Side-chain substitutions in a minibinder for a clostridial DUF5348 protein

The target was a DUF5348 domain-containing protein from Clostridia.

Target sequence: MDYQAKLMEHLQIIVGKRLDAINLACEMMMFSFEKYALHAQCLTRIICENDIIATTLDYQSWDGEVEGNNDEWYFVEQNRAKIVGGMVTSVNINSLHDVVIILDNGIKIELFVKNGYHHFDDEHEQWVFFKRHDHSHPFITVYNKTVDIAIEW

Starting binder: MSEADQLVKDYKEALYSPGEAPSEEEEKEVERKKDEAVREYYALTDPGAKKKHVEREKEIIKEIIKARLRR

Folding the sequences together gives this model.
Amino acid sequence: MDYQAKLMEHLQIIVGKRLDAINLACEMMMFSFEKYALHAQCLTRIICENDIIATTLDYQSWDGEVEGNNDEWYFVEQNRAKIVGGMVTSVNINSLHDVVIILDNGIKIELFVKNGYHHFDDEHEQWVFFKRHDHSHPFITVYNKTVDIAIEW
Amino acid sequence: MSEADQLVKDYKEALYSPGEAPSEEEEKEVERKKDEAVREYYALTDPGAKKKHVEREKEIIKEIIKARLRR
């Protein structure tokens, strides 16, 4: 089944919403668009105008020496003021289920779907979209090749 | 070496990175899981087993985050 149009329909709800927060844990970027959560385990980057300002690949293993270097959040923290507060003007999804979100403050957010693990049978979660604490809204999970839209969760 | 310190940091992030304040119950549960994860890390001697343990714990942490927001 081609899920591109259906995913794009569901994600349109964030157009006109503000990006209230961006958080990062375990190489997963978490975007809060008011009550809506978009969590991305896939390759994700944030662009300000024409500069890449944060990605899920910026984290490096800690050298064990300077405590401050153990900081997965560094680039997000350096750029938080530029990112947070923007209003979503558009959301686009391509046939690979990559997501492009444009904010009115010059920020662009790009999620790039990647492969799953070649030696496991299970598909790998790439991104999820849901409304926090609202079970009447579907919980959407995008895997590397399939999509699950859970009405009951 | 620094993998155990990263586990501690990642578990702390499960409480605050979702953008919602944790309940007292959530704090206690996360603290308990963190302590177990660190103890298990130091009980292992094989570097490959340690790496696999850390990757498994990252998946647990991500599920904790989602569970908090799904409630």

All structures and binding outcomes here were predicted by modelling, not measured.

The first variant put valine in place of binder Glu13, aspartate in place of Pro18 and lysine in place of Arg70. Predicted binding was stronger, and it became the parent. Position 13, in helix 1, exchanged target Trp73 for Ala25, a suitable nonpolar partner. Loop residue 18 reached target His133, while Lys70 kept arginine's contacts in helix 3. No single substitution could be credited.

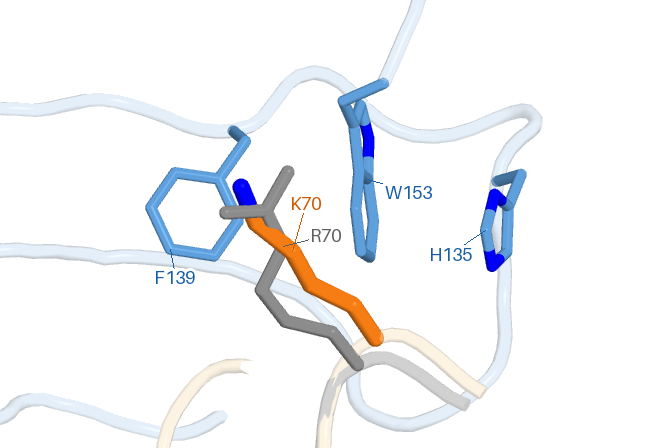
Lysine (orange) in place of binder Arg70 (gray), with target His135, Phe139 and Trp153 (blue). Dashes in these pictures mark polar contacts in a single prediction; a bond that most other predictions lack is treated as absent in the text.

With lysine in place of Ser2, valine in place of Ile65 and glutamate in place of Lys70, predicted binding was much weaker. Lys2 gained contact with target Trp62, but in helix 3 the shorter valine only grazed target Met30, and glutamate lost target Phe139. A carboxylate probably suited that aromatic surface less than lysine did.

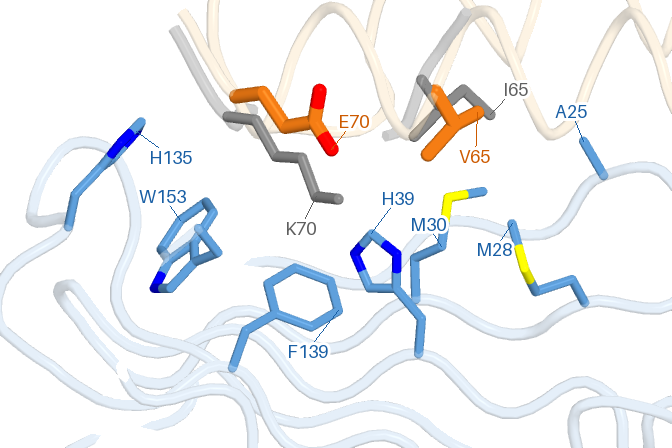
Glutamate replacing Lys70 and valine replacing Ile65, near target Met30, Phe139 and Trp153.

Leucine in place of Asp10, phenylalanine in place of Glu20 and histidine in place of Ile61 greatly reduced predicted binding. No reliable complex emerged. In the parent, Asp10 and Ile61 approached target Cys26 from separate helices, with Asp10 hydrogen-bonding to its backbone, so both sides of that grip may have suffered.

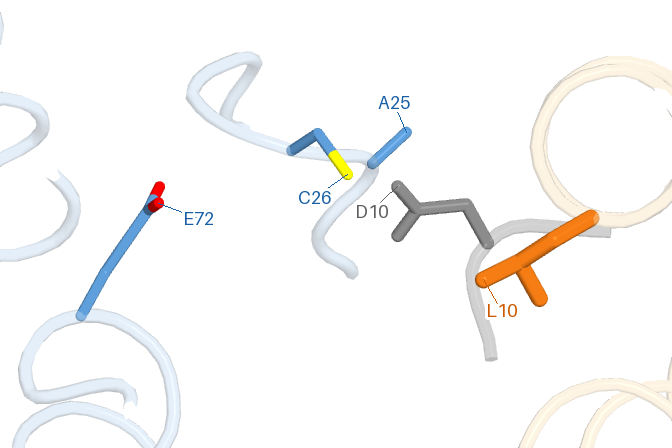
Leucine replacing Asp10, near target Ala25, Cys26 and Glu72.

Glutamate in place of Ser17, glutamine in place of Lys66 and phenylalanine in place of Lys70 were together predicted to be strongly deleterious. Neutral glutamine could not preserve the parent's salt bridge to target Glu125, but the binder's placement was too uncertain to establish a cause.

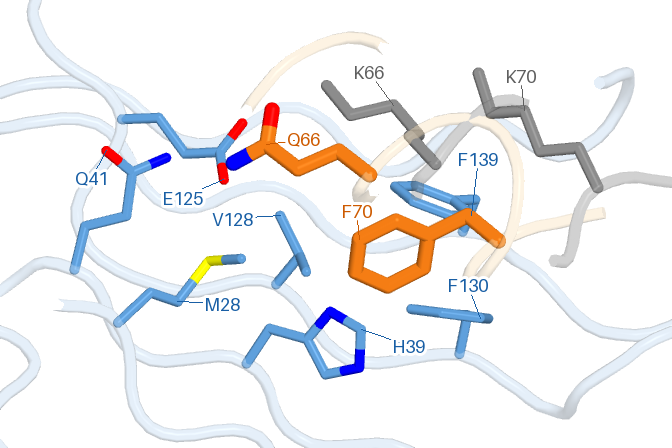
Phenylalanine replacing Lys70 and glutamine replacing Lys66, overlaid on the parent's pose near target Glu125 and Phe139.

Another variant carried glutamate in place of Asp10, aspartate in place of Glu20 and alanine in place of Ile61. Predicted binding was far weaker. Glu10 retained the hydrogen bond to target Cys26, and Asp20 made one to target His133. Alanine, however, scarcely reached Cys26, and contacts with target Met30 and Arg132 disappeared, suggesting a looser fit along helix 3.

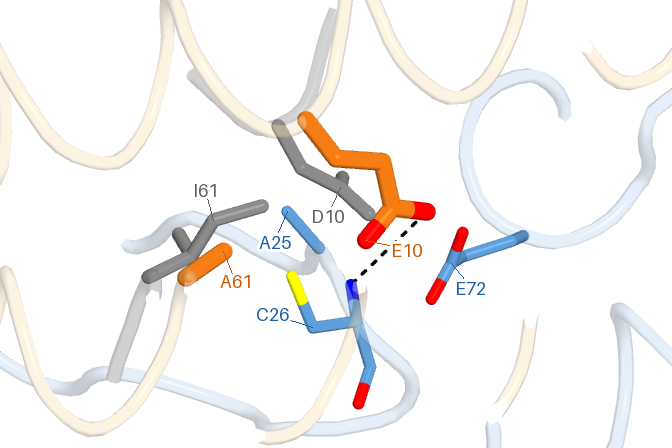
Glutamate replacing Asp10 and alanine replacing Ile61, near target Cys26 and Glu72.

With leucine in place of Asp10, isoleucine in place of Val13 and leucine in place of Glu55, predicted binding was reduced. Leu10 still lay against target Ala25 and Cys26, but its nonpolar side chain could not supply the hydrogen bond. Isoleucine, although larger than valine, only brushed Ala25. Position 55 had no consistent partner in either form.

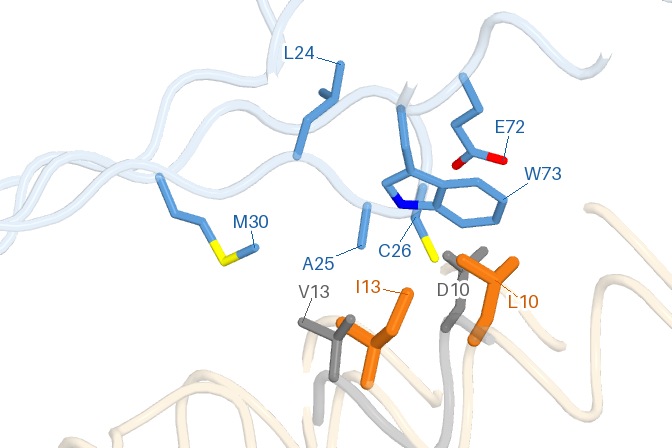
Leucine replacing Asp10 and isoleucine replacing Val13, near target Ala25 and Cys26.

Valine in place of Asp18, arginine in place of Ile65 and alanine in place of Leu69 made predicted binding much weaker. The model found no dependable pose. Plausibly, arginine was ill suited to nonpolar target Met30, and alanine was too short to replace leucine against target Phe130 and Arg132.

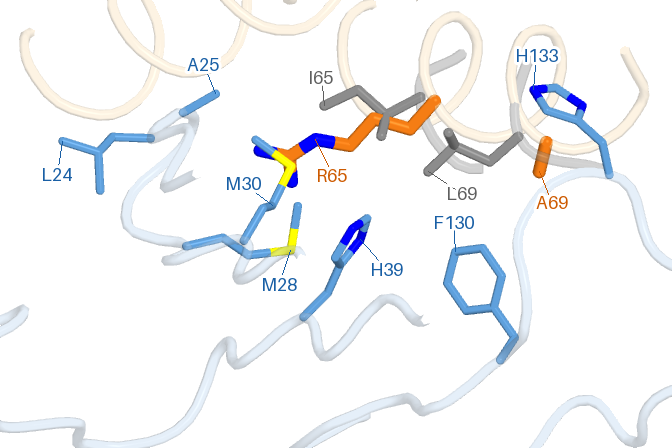
Alanine replacing Leu69 and arginine replacing Ile65, overlaid on the parent's pose near target Met30 and Phe130.

Next came asparagine in place of Ser2, tyrosine in place of Lys66 and isoleucine in place of Leu69. Predicted binding was improved, and all three were carried forward. Position 66 gave up its salt bridge to target Glu125 and settled against target Met28, His39, Val128 and Phe139, hydrogen-bonding to His39. A ring with a polar tip seemed well matched to this largely nonpolar patch. Ile69 kept target Phe130 and exchanged Arg132 for Trp153, so it may also have contributed; Asn2 had no lasting contact.

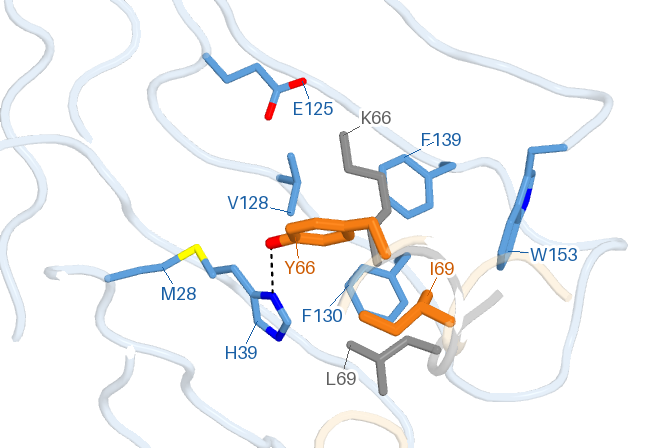
Tyrosine replacing Lys66 and isoleucine replacing Leu69, near target Met28, His39, Phe130 and Phe139.

At the binder's ends, tyrosine in place of Met1 and proline in place of Arg71 weakened predicted binding. Position 1 lost a backbone hydrogen bond to target Gly68 and contact with Asp71, while proline rested against target His135. These changes did not clearly explain the result.

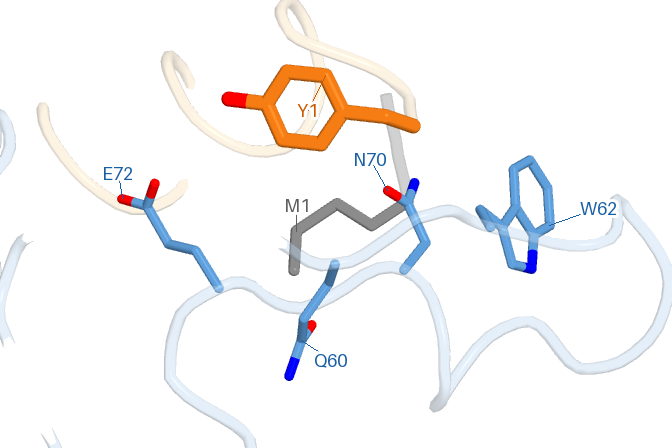
Tyrosine replacing Met1, with the parent overlaid on the new pose near target Trp62 and Asn70.

With serine in place of Asp18, glutamate in place of Lys62 and valine in place of Tyr66, predicted binding was sharply reduced. The binder could not be placed reliably. Lys62 had touched target Cys26 and Met28 and hydrogen-bonded to Gln41. Reversing its charge while removing the nearby tyrosine ring probably undermined adjoining parts of the interface.

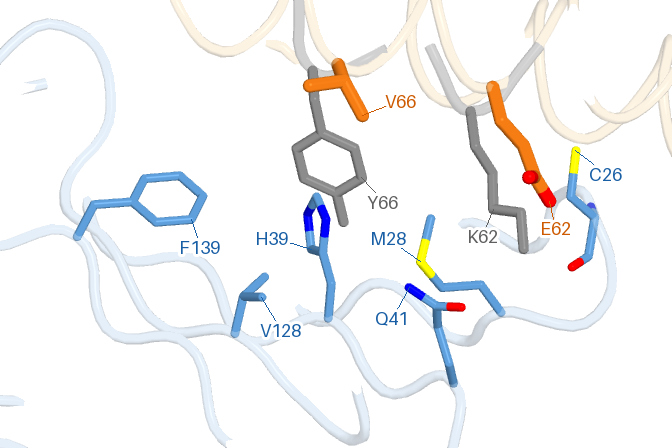
Valine replacing Tyr66 and glutamate replacing Lys62, overlaid on the parent's pose near target Met28, His39 and Gln41.

The combination of glutamine in place of Lys9, phenylalanine in place of Asp18 and arginine in place of Lys70 was predicted to be deleterious. Position 9 lost target Trp73, whereas arginine kept lysine's aromatic partners. Phe18 reached target Met30 and His39, but its loop let go of target His133, possibly a poor exchange.

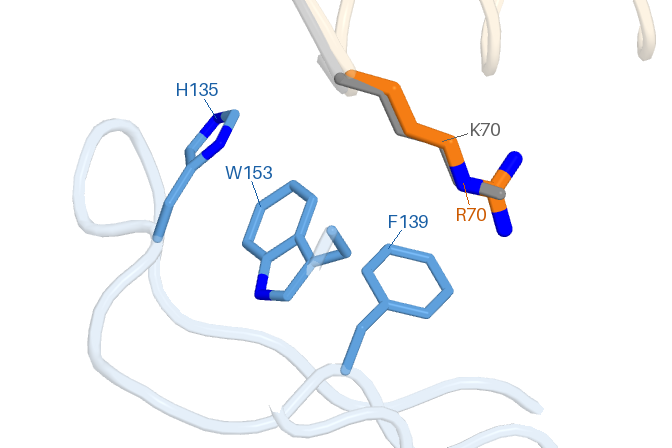
Arginine replacing Lys70, near target His135, Phe139 and Trp153.

Phenylalanine in place of Lys9, isoleucine in place of Asp10 and asparagine in place of Ile69 left predicted binding far weaker. Phe9 kept contact with target Trp73, but Ile10 lost the hydrogen bond to target Cys26. Asn69 hydrogen-bonded to target Arg132 while losing Trp153, and its polar amide may have been a poor neighbour for target Phe130.

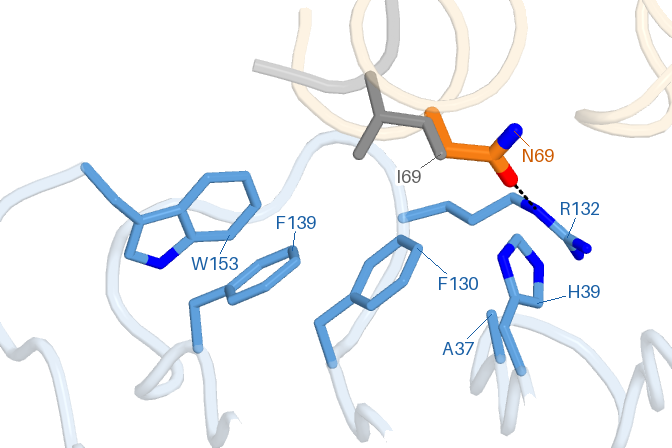
Asparagine replacing Ile69, near target Phe130, Arg132 and Trp153.

With methionine in place of Glu3, leucine in place of Asp10 and glutamate in place of Ile69, predicted binding was greatly reduced. Met3 had no steady partner. Glu69 formed a salt bridge with target Arg132, but the target Trp153 contact and the Cys26 hydrogen bond again disappeared. The new charge pair apparently could not compensate.

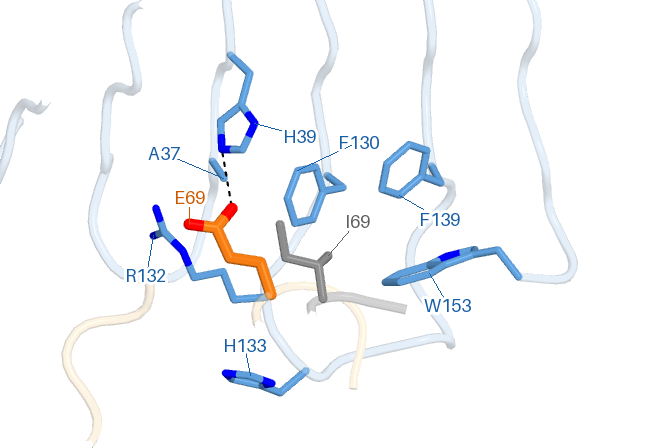
Glutamate replacing Ile69, near target His39, Phe130 and Arg132.

Arginine in place of Met1, glutamine in place of Lys9 and asparagine in place of Lys58 left predicted binding essentially unchanged, and the parent was retained. Contacts with target Gly68, Asp71 and Trp73 vanished, as did salt bridges from binder position 58 to target Glu27 and Glu72. These interactions therefore seemed dispensable. Asn58 still touched target Cys26.

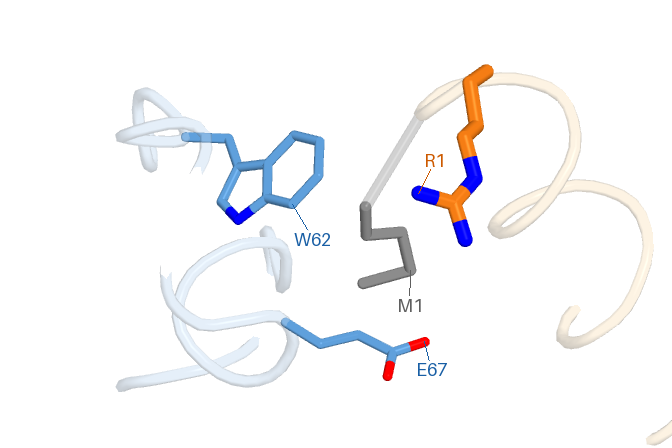
Arginine replacing Met1, with the parent overlaid on the new pose near target Trp62 and Glu67.

Threonine in place of Asp10, aspartate in place of Glu20 and arginine in place of Lys62 gave weaker predicted binding. Thr10 lost target Cys26. Arg62 hydrogen-bonded to that residue's backbone instead, but left target Met28 and Gln41. These losses may have outweighed the hydrogen bond from Asp20 to target His133.

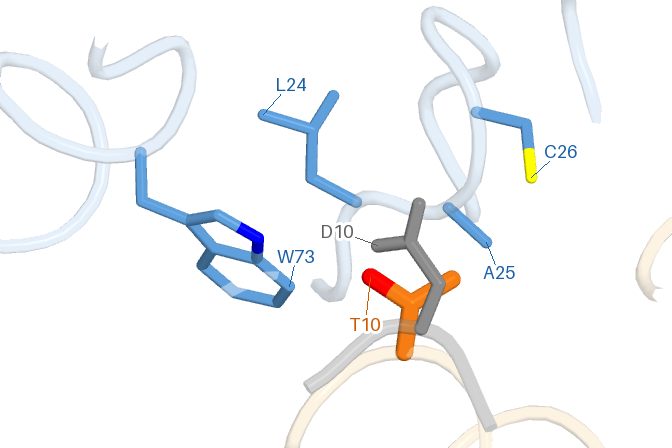
Threonine replacing Asp10, near target Ala25 and Cys26.

In the loop after helix 1, alanine in place of Ser17 and aspartate in place of Glu20 were jointly predicted to be beneficial, and this variant became the parent. Serine had lacked a steady partner, whereas alanine's methyl group met target Met30. Asp20 turned a simple contact with target His133 into a hydrogen bond. The unchanged binder Asp18 traded its backbone bond to His133 for a hydrogen bond to target His39 and a salt bridge with Arg132, suggesting a better seated loop.

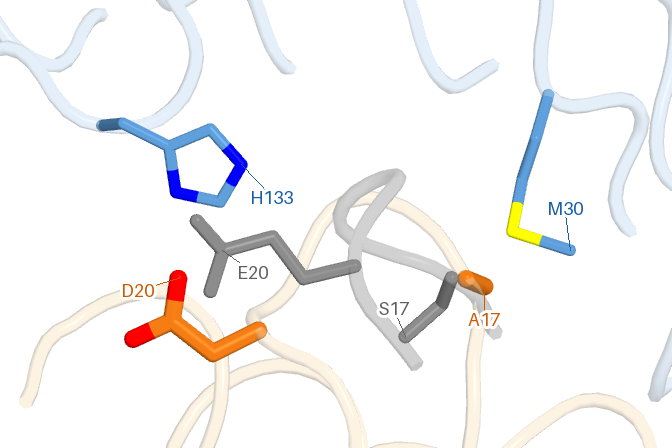
Alanine replacing Ser17 and aspartate replacing Glu20, near target Met30 and His133.

With arginine in place of Ile61 and leucine in place of Lys62, predicted binding was much weaker. No trustworthy pose resulted. Arginine introduced charge where isoleucine had met target Cys26, and leucine could not reproduce lysine's hydrogen bond to target Gln41; either might have mattered.

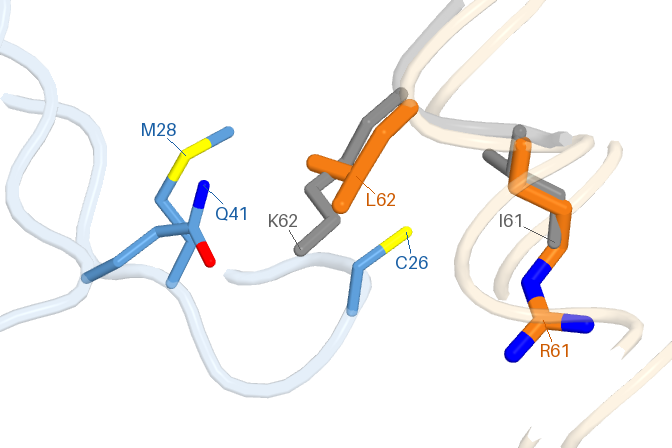
Leucine replacing Lys62 and arginine replacing Ile61, near target Cys26, Met28 and Gln41.

Glutamine in place of Glu3 with glutamate in place of Asp18 was predicted to be roughly neutral and was not kept. Gln3 made no sustained contact. Glu18 preserved the links to target His39 and Arg132 and added Met30 and His133, but the binder shifted and lost contacts near its N-terminus, perhaps cancelling the gains.

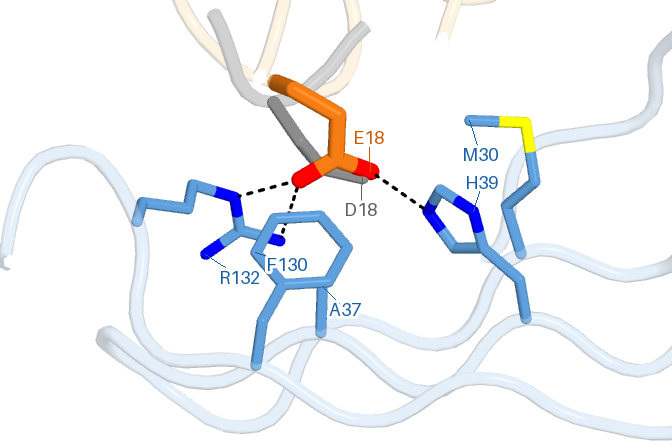
Glutamate replacing Asp18, near target Met30, His39 and Arg132.

The best design overall combined Asn2, Val13, Ala17, Asp18, Asp20, Tyr66, Ile69 and Lys70, and its predicted binding was far stronger than that of the starting binder.

Final binder: MNEADQLVKDYKVALYADGDAPSEEEEKEVERKKDEAVREYYALTDPGAKKKHVEREKEIIKEIIYARIKR

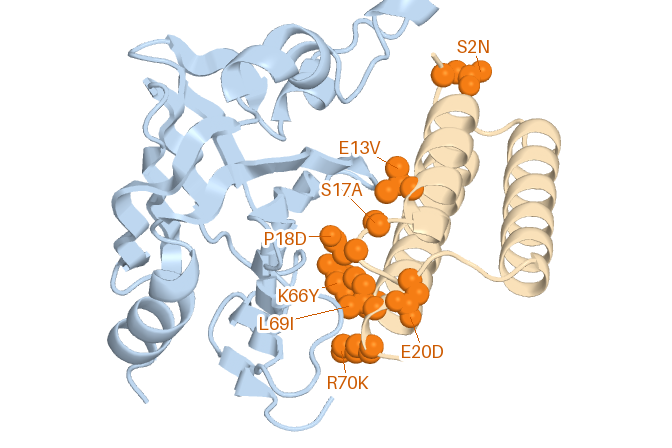
The final complex, with the target pale blue, the binder pale orange and side chains differing from the start as orange spheres.

Although substitutions were always tested in groups, the predictions favored a consistent arrangement. Around target Ala25 and Cys26, they favored a hydrogen-bonding aspartate at binder position 10, nonpolar Val13 and Ile61, and Lys62 reaching target Gln41. Along helix 3, they favored Tyr66 against target Met28 and His39, hydrophobic Ile69 against target Phe130, and Lys70 against target Phe139 and Trp153. In the binder's loop, they favored small, nonpolar Ala17 beside target Met30 and acidic residues at 18 and 20 facing target His39, Arg132 and His133. They disfavored variants that replaced binder Asp10, Ile61, Lys62 or Ile65, removed the ring at 66, or made position 69 small or polar, even when new hydrogen bonds or salt bridges appeared.